Engineer: Which surface of the target does this nanobody cover? The target is a PD-(D/E)XK nuclease family transposase from Eubacteriales, possibly a single domain of it.

Target: MDVAKEEIVKTEELETRYERYKSILKDLTIMSDVFMRNVFKKRECTEYVLQVIMNKKDLKVIDQVLQKDYKNLQGVQLFWTVARDSEGKQMDVEIQQDNEGASPKRARYHSGLMDMNTLNPGQDFDELPESYVIFITRDDALGYGLPIYHIDRKIEEVSENFKDEAHIIYVNSKKQEDTRIRQTDA

Starting nanobody: EVQLQASGGGLVQAGGSLRLSCAASGSSFHIIGMAWYRQSPGKERELVAKSFFSRTSYADSVKGRFTISNDAAKNTVDLQMNSLKPEDTAVYYCNAEVFVRVGEDYVDEDVWGQGTQVTVSS

Backbone model:
Amino acid sequence: MDVAKEEIVKTEELETRYERYKSILKDLTIMSDVFMRNVFKKRECTEYVLQVIMNKKDLKVIDQVLQKDYKNLQGVQLFWTVARDSEGKQMDVEIQQDNEGASPKRARYHSGLMDMNTLNPGQDFDELPESYVIFITRDDALGYGLPIYHIDRKIEEVSENFKDEAHIIYVNSKKQEDTRIRQTDA
Amino acid sequence: EVQLQASGGGLVQAGGSLRLSCAASGSSFHIIGMAWYRQSPGKERELVAKSFFSRTSYADSVKGRFTISNDAAKNTVDLQMNSLKPEDTAVYYCNAEVFVRVGEDYVDEDVWGQGTQVTVSS
Repeated sequence: MDVAKEEIVKTEELETRYERYKSILKDLTIMSDVFMRNVFKKRECTEYVLQVIMNKKDLKVIDQVLQKDYKNLQGVQLFWTVARDSEGKQMDVEIQQDNEGASPKRARYHSGLMDMNTLNPGQDFDELPESYVIFITRDDALGYGLPIYHIDRKIEEVSENFKDEAHIIYVNSKKQEDTRIRQTDA
Repeated sequence: EVQLQASGGGLVQAGGSLRLSCAASGSSFHIIGMAWYRQSPGKERELVAKSFFSRTSYADSVKGRFTISNDAAKNTVDLQMNSLKPEDTAVYYCNAEVFVRVGEDYVDEDVWGQGTQVTVSS
């Protein structure tokens, strides 16, 4: 009885997430047909893209730097664009034409560089802002057939998020087919 | 040199319906937003409905009665106007914000169509 009820609730949650993914995919597919350099020149467009990716319609971009230079020990790493919202979140948005430019280790490296260049000497580590590394890729870089992936660290023993406020998002800007839902059902 | 062509205006009785259409034409452009404005004699032009990507917004005076919709494949935006009132009488203008290819880059342009008259009789 209780098990059957839990399966019904999980099925309804999956269908709701699927509809949200279809909506996000539709908007992002339109974006992928427009060359994104000019889209991200306009703050209104950057705000729209982030509102869709973050599923937060009231997200307001208050600062944006195109071609942001972040210092490492040997020089400077160029980020595509870095935006900050009204809540203090930092979002690195990277547009990658191939999967090798969007490797998980590159996402980790970008996250670390953002932190190293954000926290001033003498600040408490808890003053680090919530951060996002977002890869928008032409194809499915992670290869599981989903339109969007949310990556967070978990405490494995209790299946809880680590809550370090460091997030990675992969956006597959290629149009998705409904057959992916059927494959996951098997 | 993107051009907008508005159509669908006319005379209708109060409570009736009209559908306006705005078609964008030109080469090497992408639409990021389209809108309908209206202007009555002696008044300033006002925003009626706006579409920005997949989002829509409406003036308070038309909410629930007007619906903006677009067809990205045809580069058109339509305004379905239901339950029309005499105060909806105006010249309706379509507007588009576009990226136009110029050489190896894009330029952001604000393009206006010619007006189409909507008259709602008592």

Analyst: It covers a mostly helical patch, where the target's Met31, Phe35, Val39, Cys45 and Tyr48 offer hydrophobic surface alongside its charged Asp27, Lys41, Lys42 and Glu44. Numbering is sequential along each chain, with no antibody scheme. All structures and binding effects here are computed, not measured.

Engineer: Could Ser28→Thr boost the binder's affinity?

Analyst: No, predicted binding stays level. Neither side chain holds a steady contact with the target from this CDR1 position, so the added methyl group seems to gain nothing. The starting design stays.

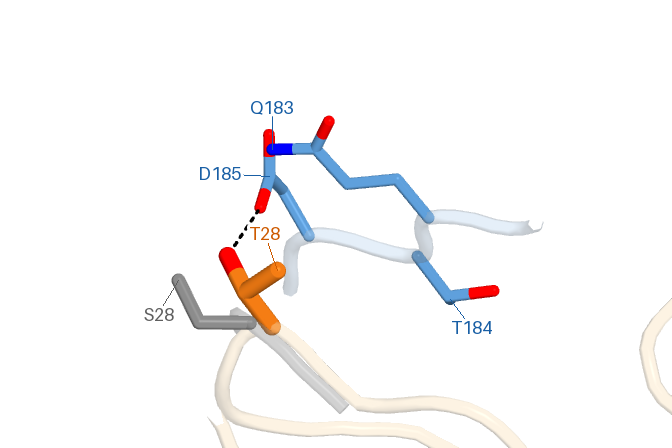
Ser28→Thr with the old binder laid onto the new pose, showing the old side chain in gray, the new in orange, and target Gln183, Thr184 and Asp185 in blue. Only one of the repeated predictions is pictured each time, with dashes for its possible hydrogen bonds; the discussion ignores those that don't recur across predictions.

Engineer: Is Arg55→Tyr + Phe99→Ser something I'd regret ordering?

Analyst: Probably; predicted binding gets far worse. The binder's Arg55, in CDR2, lies against target Tyr48 and hydrogen-bonds to Gln51, while its Phe99, in CDR3, rests on target Asn38, Val39 and Lys42. The variant has no reliable pose. Losing the phenyl ring may leave a gap, but either mutation could be responsible.

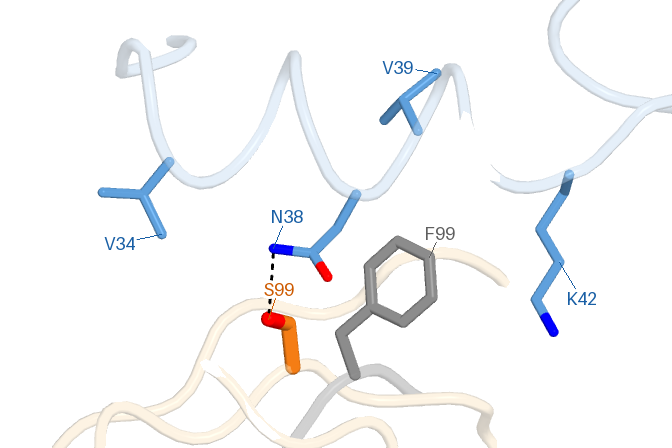
Phe99→Ser beside target Val34, Asn38, Val39 and Lys42.

Engineer: Evaluate the effect of Ser54→Asp + Phe99→His on affinity.

Analyst: Computed affinity drops sharply. The binder's Ser54, in CDR2, hydrogen-bonds to target Asp27 and Tyr48, so an aspartate there may be repelled by Asp27. Histidine also puts a more polar ring where the binder meets target Val39. The variant cannot be placed with confidence, and the two effects cannot be separated.

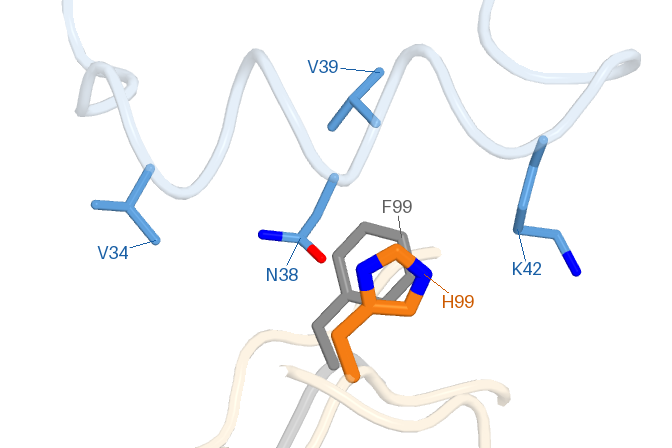
Phe99→His with target Val34, Asn38, Val39 and Lys42.

Engineer: Does His30→Arg improve binding, or is it a liability?

Analyst: Neither; it's predicted to be neutral. This CDR1 histidine has no stable contact, whereas arginine reaches target Phe35. That contact is apparently too little to matter, so histidine stays.

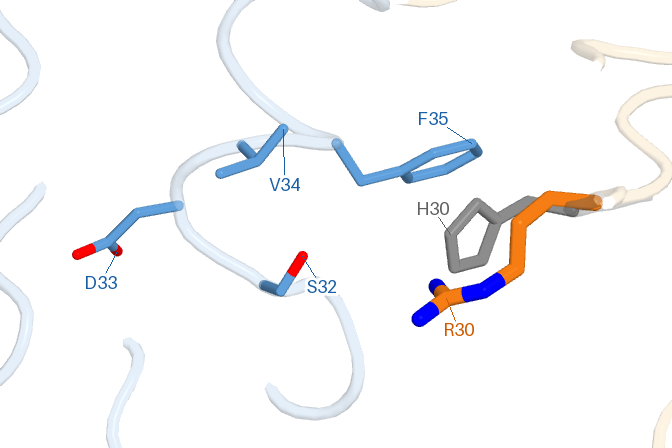
His30→Arg near target Ser32, Asp33, Val34 and Phe35.

Engineer: Is the Phe53→Tyr variant a stronger binder?

Analyst: No, it's predicted to be weaker. The binder's Phe53, in CDR2, nestles against target Met31, Cys45 and Tyr48, and with tyrosine the pose becomes uncertain. The only addition is a hydroxyl, which suggests that this largely nonpolar site lacks room or a hydrogen-bond partner for it.

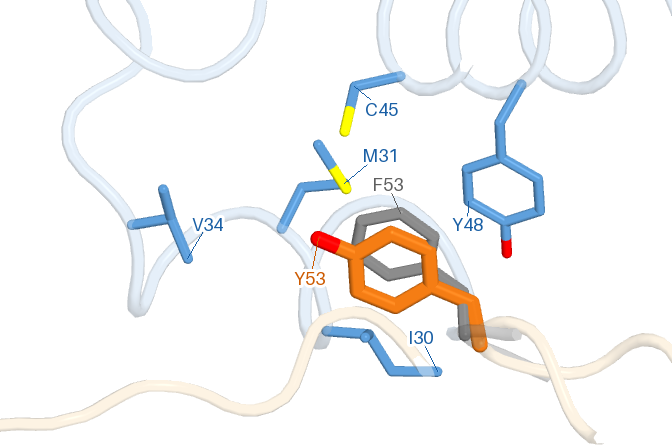
Phe53→Tyr among target Met31, Cys45 and Tyr48.

Engineer: Could Asp105→Glu strengthen binding?

Analyst: No, binding is expected to stay level. This CDR3 aspartate forms a salt bridge with target Lys41 and a hydrogen bond with Asn38. The longer glutamate keeps only the salt bridge, and the pose shifts, so the hydrogen bond looks dispensable.

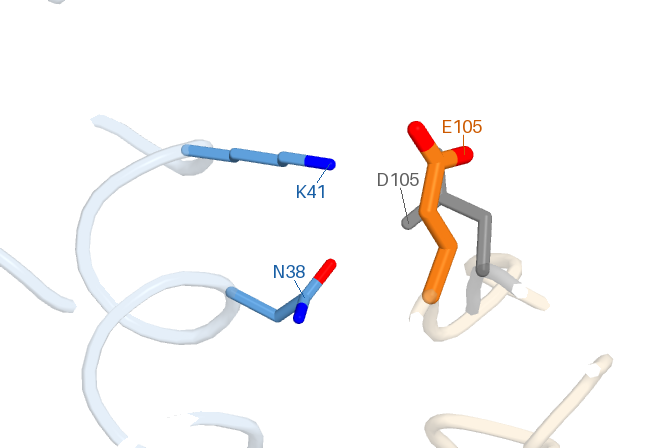
Asp105→Glu by target Asn38 and Lys41, with the old binder laid onto the new pose.

Engineer: Would I regret ordering Ser54→Gly?

Analyst: Probably; modelled binding gets worse. Glycine lacks the hydroxyl that bonds to target Asp27 and Tyr48, and no dependable pose emerges. Those bonds likely help seat CDR2, though glycine's flexibility could also contribute.

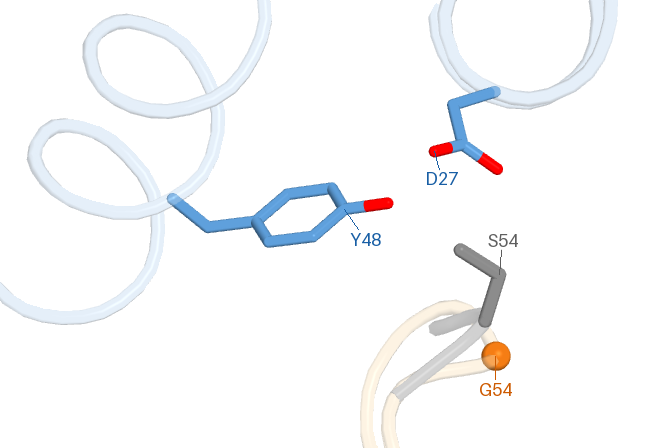
Ser54→Gly by target Asp27 and Tyr48, with the variant laid onto the earlier pose.

Engineer: Evaluate what Arg55→Thr does to affinity.

Analyst: It has no discernible effect on predicted affinity. Threonine gives up the hydrogen bond to target Gln51 but still touches Tyr48, so neither that bond nor the positive charge appears essential. Arginine stays.

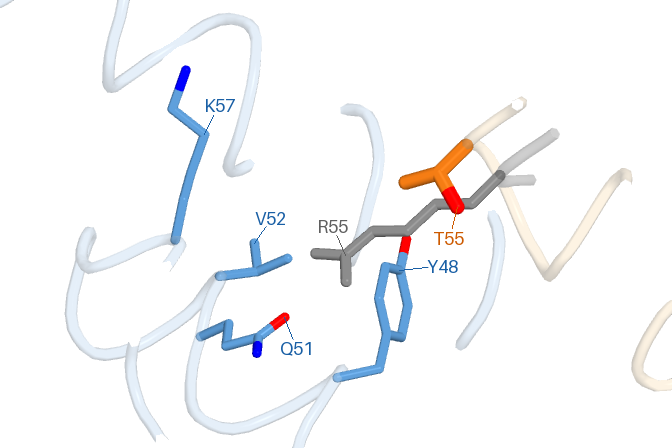
Arg55→Thr alongside target Tyr48, Gln51, Val52 and Lys57.

Engineer: Is Arg55→Leu an improvement or a liability?

Analyst: It's a predicted liability. Leucine cannot hydrogen-bond to target Gln51, and its pose is too uncertain to tell whether the Tyr48 contact survives. Since threonine also loses that bond without harm, the trouble may be leucine's shape or its lack of any polar group.

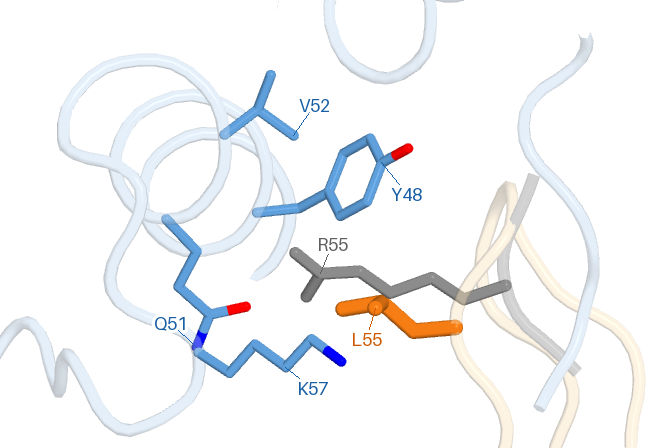
Arg55→Leu alongside target Tyr48, Gln51, Val52 and Lys57.

Engineer: Does Arg55→Ser + Tyr106→Lys make a stronger binder?

Analyst: No, it's predicted to be much weaker. The binder's Tyr106, in CDR3, lies against target Phe35 and Asn38. Lysine replaces that ring with a positive charge near a helix already bearing lysines, while serine offers target Tyr48 little surface. Either could hurt, and there is no trustworthy pose to consult. The starting design is still the best design so far.

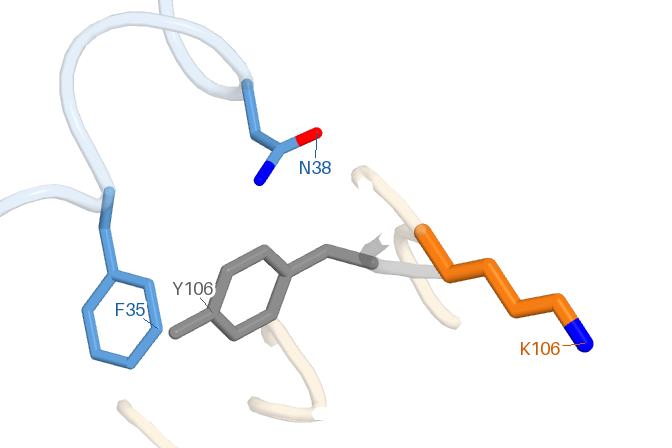
Tyr106→Lys next to target Phe35 and Asn38.

Engineer: Could Ile31→Gln boost affinity?

Analyst: Yes, it's predicted to, and this becomes the best design so far. Neither residue at this CDR1 position steadily touches the target. Elsewhere, binder Ile32 gains contact with target Phe35, binder Tyr106 loses it, and binder Asp105 loses its hydrogen bond to target Asn38. The loop may settle differently, but the contacts don't clearly explain the gain.

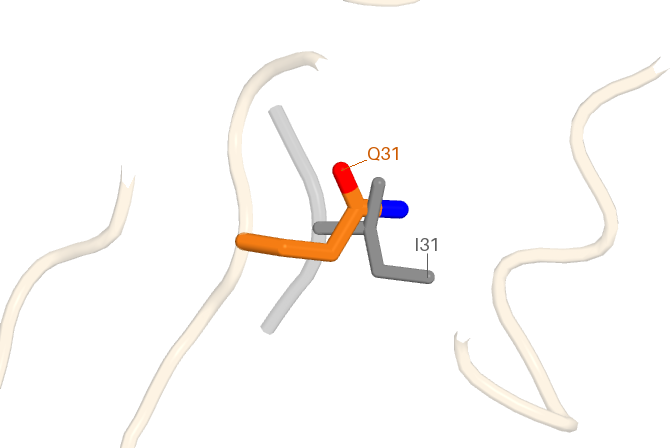
Ile31→Gln, with no target residue close enough to draw.

Engineer: Is Gln31→Ile + Val107→Ile an order I'd regret?

Analyst: Probably; predicted binding is worse than in the best design so far. Neither position holds a steady target contact before or after, so contacts give no explanation. Undoing the previous mutation could account for the loss, leaving the effect of the CDR3 isoleucine unknown. The binder keeps Gln31.

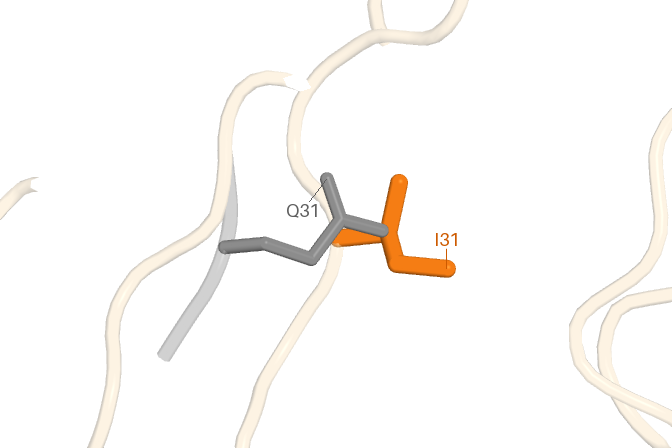
Gln31→Ile, with no target residue near enough to show.

Engineer: Evaluate the effect of Phe53→Tyr + Ser54→Arg.

Analyst: Expected affinity decreases greatly. Tyrosine again brings a hydroxyl to the site at target Met31, Cys45 and Tyr48, while bulky arginine replaces the serine bonded to target Asp27 and Tyr48. No convincing pose remains. Arginine's charge might seem to suit that aspartate, but it doesn't rescue this pair, perhaps for lack of space.

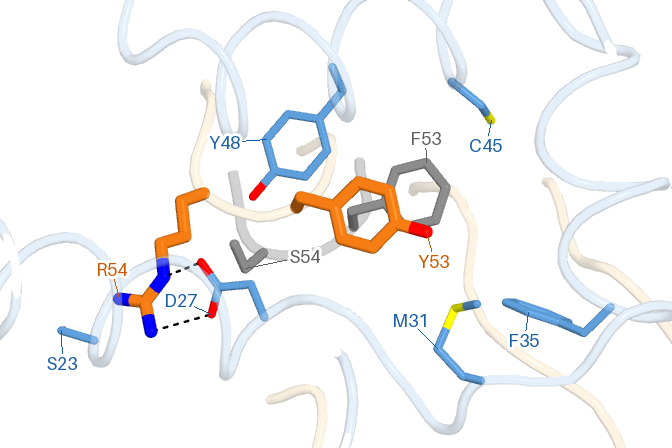
Phe53→Tyr + Ser54→Arg among target Asp27, Met31, Phe35, Cys45 and Tyr48.

Engineer: Does His30→Gly + Phe53→Leu improve binding, or is it a liability?

Analyst: It's a large predicted liability. In the best design so far, binder His30 now touches target Phe35, and glycine removes that side chain. Leucine stays hydrophobic but may not fill the space a flat ring occupies against target Met31, Cys45 and Tyr48. The pose is unresolved, and neither mutation can be blamed alone.

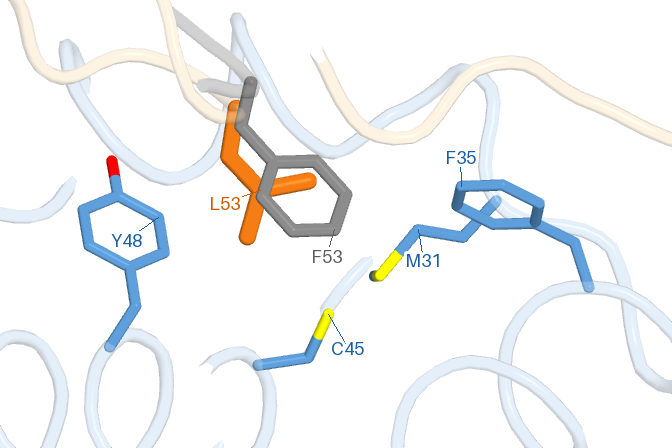
Phe53→Leu facing target Met31, Phe35, Cys45 and Tyr48.

Engineer: Is the His30→Leu variant a stronger binder?

Analyst: Yes, it's predicted to be stronger, and it joins Gln31 in the best design so far. Histidine touches only target Phe35, while leucine covers both Val34 and Phe35. A branched nonpolar side chain plausibly suits that greasy pair better than histidine or arginine does. Binder Ile32 also gains contact with target Cys45, and binder Tyr106 gains a backbone hydrogen bond to target Lys41.

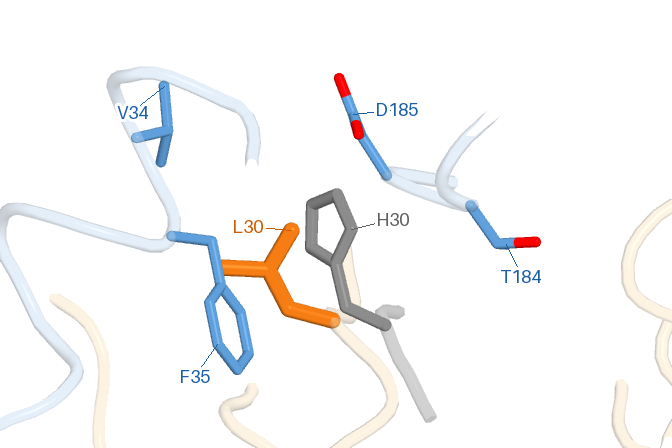
His30→Leu with target Val34, Phe35, Thr184 and Asp185.

Engineer: Could Ser28→Thr + Ile32→Phe boost affinity?

Analyst: Yes, predicted binding improves, and both mutations are kept. Where isoleucine touches only target Cys45, phenylalanine spans Phe35, Lys42 and Cys45. Threonine meets target Gln183, where serine had no steady partner. Binder Gly26 gains a backbone hydrogen bond to target Thr184, binder Phe29 meets target Arg182, and binder Phe53 reaches target Val39, although binder Lys50 loses a salt bridge with target Glu44.

The larger ring is a tempting explanation, since Ser28→Thr alone was neutral in the starting design. But threonine makes a contact in this setting, so the credit belongs to the pair.

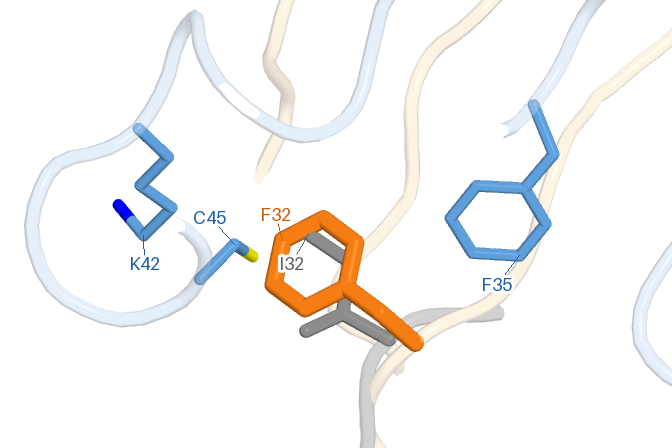
Ile32→Phe against target Phe35, Lys42 and Cys45.

Engineer: Which design is best overall?

Analyst: The one carrying Ser28→Thr + His30→Leu + Ile31→Gln + Ile32→Phe, all in CDR1. It is predicted to bind far better than the start, with moderate confidence in the modelled interface.

Final nanobody: EVQLQASGGGLVQAGGSLRLSCAASGSTFLQFGMAWYRQSPGKERELVAKSFFSRTSYADSVKGRFTISNDAAKNTVDLQMNSLKPEDTAVYYCNAEVFVRVGEDYVDEDVWGQGTQVTVSS

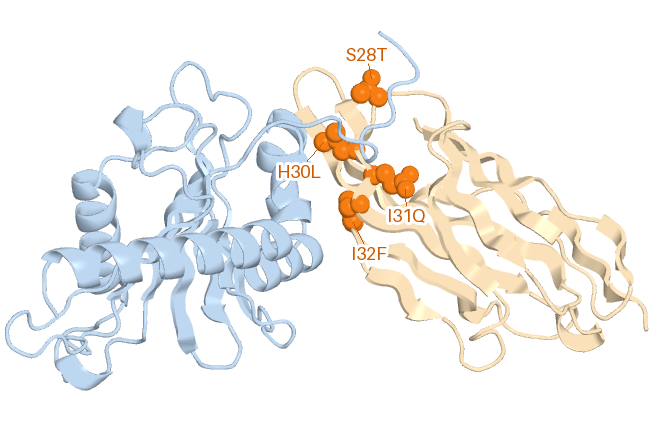
The whole final complex, with the target in pale blue, the binder in pale orange and the side chains that differ from the start as orange spheres.

Engineer: So what does this target want from a binder?

Analyst: The predictions favor broad hydrophobic cover of its helical face. The binder's Leu30 covers target Val34 and Phe35, and its Phe32, Phe52, Phe53 and Phe99 together cover target Met31, Phe35, Val39, Cys45 and Tyr48.

Around that core, they favor a small hydrogen-bonding serine at binder position 54, glutamine over isoleucine at 31, and arginine or threonine at 55. The final model pairs the binder's acidic Asp105 and Asp108 with target Lys41 and Lys42. It also joins binder Phe29 and Gln31, backbone to backbone, with target Arg182 and Arg180. The roles of binder Phe29, Phe52 and Asp108 rest on contacts alone.

On the binder, the predictions argue against tyrosine at 53, glycine at 54 and leucine at 55. Less directly, because the evidence comes from paired mutations, they also discourage putting a charge at 54 or replacing the rings of Phe53, Phe99 and Tyr106.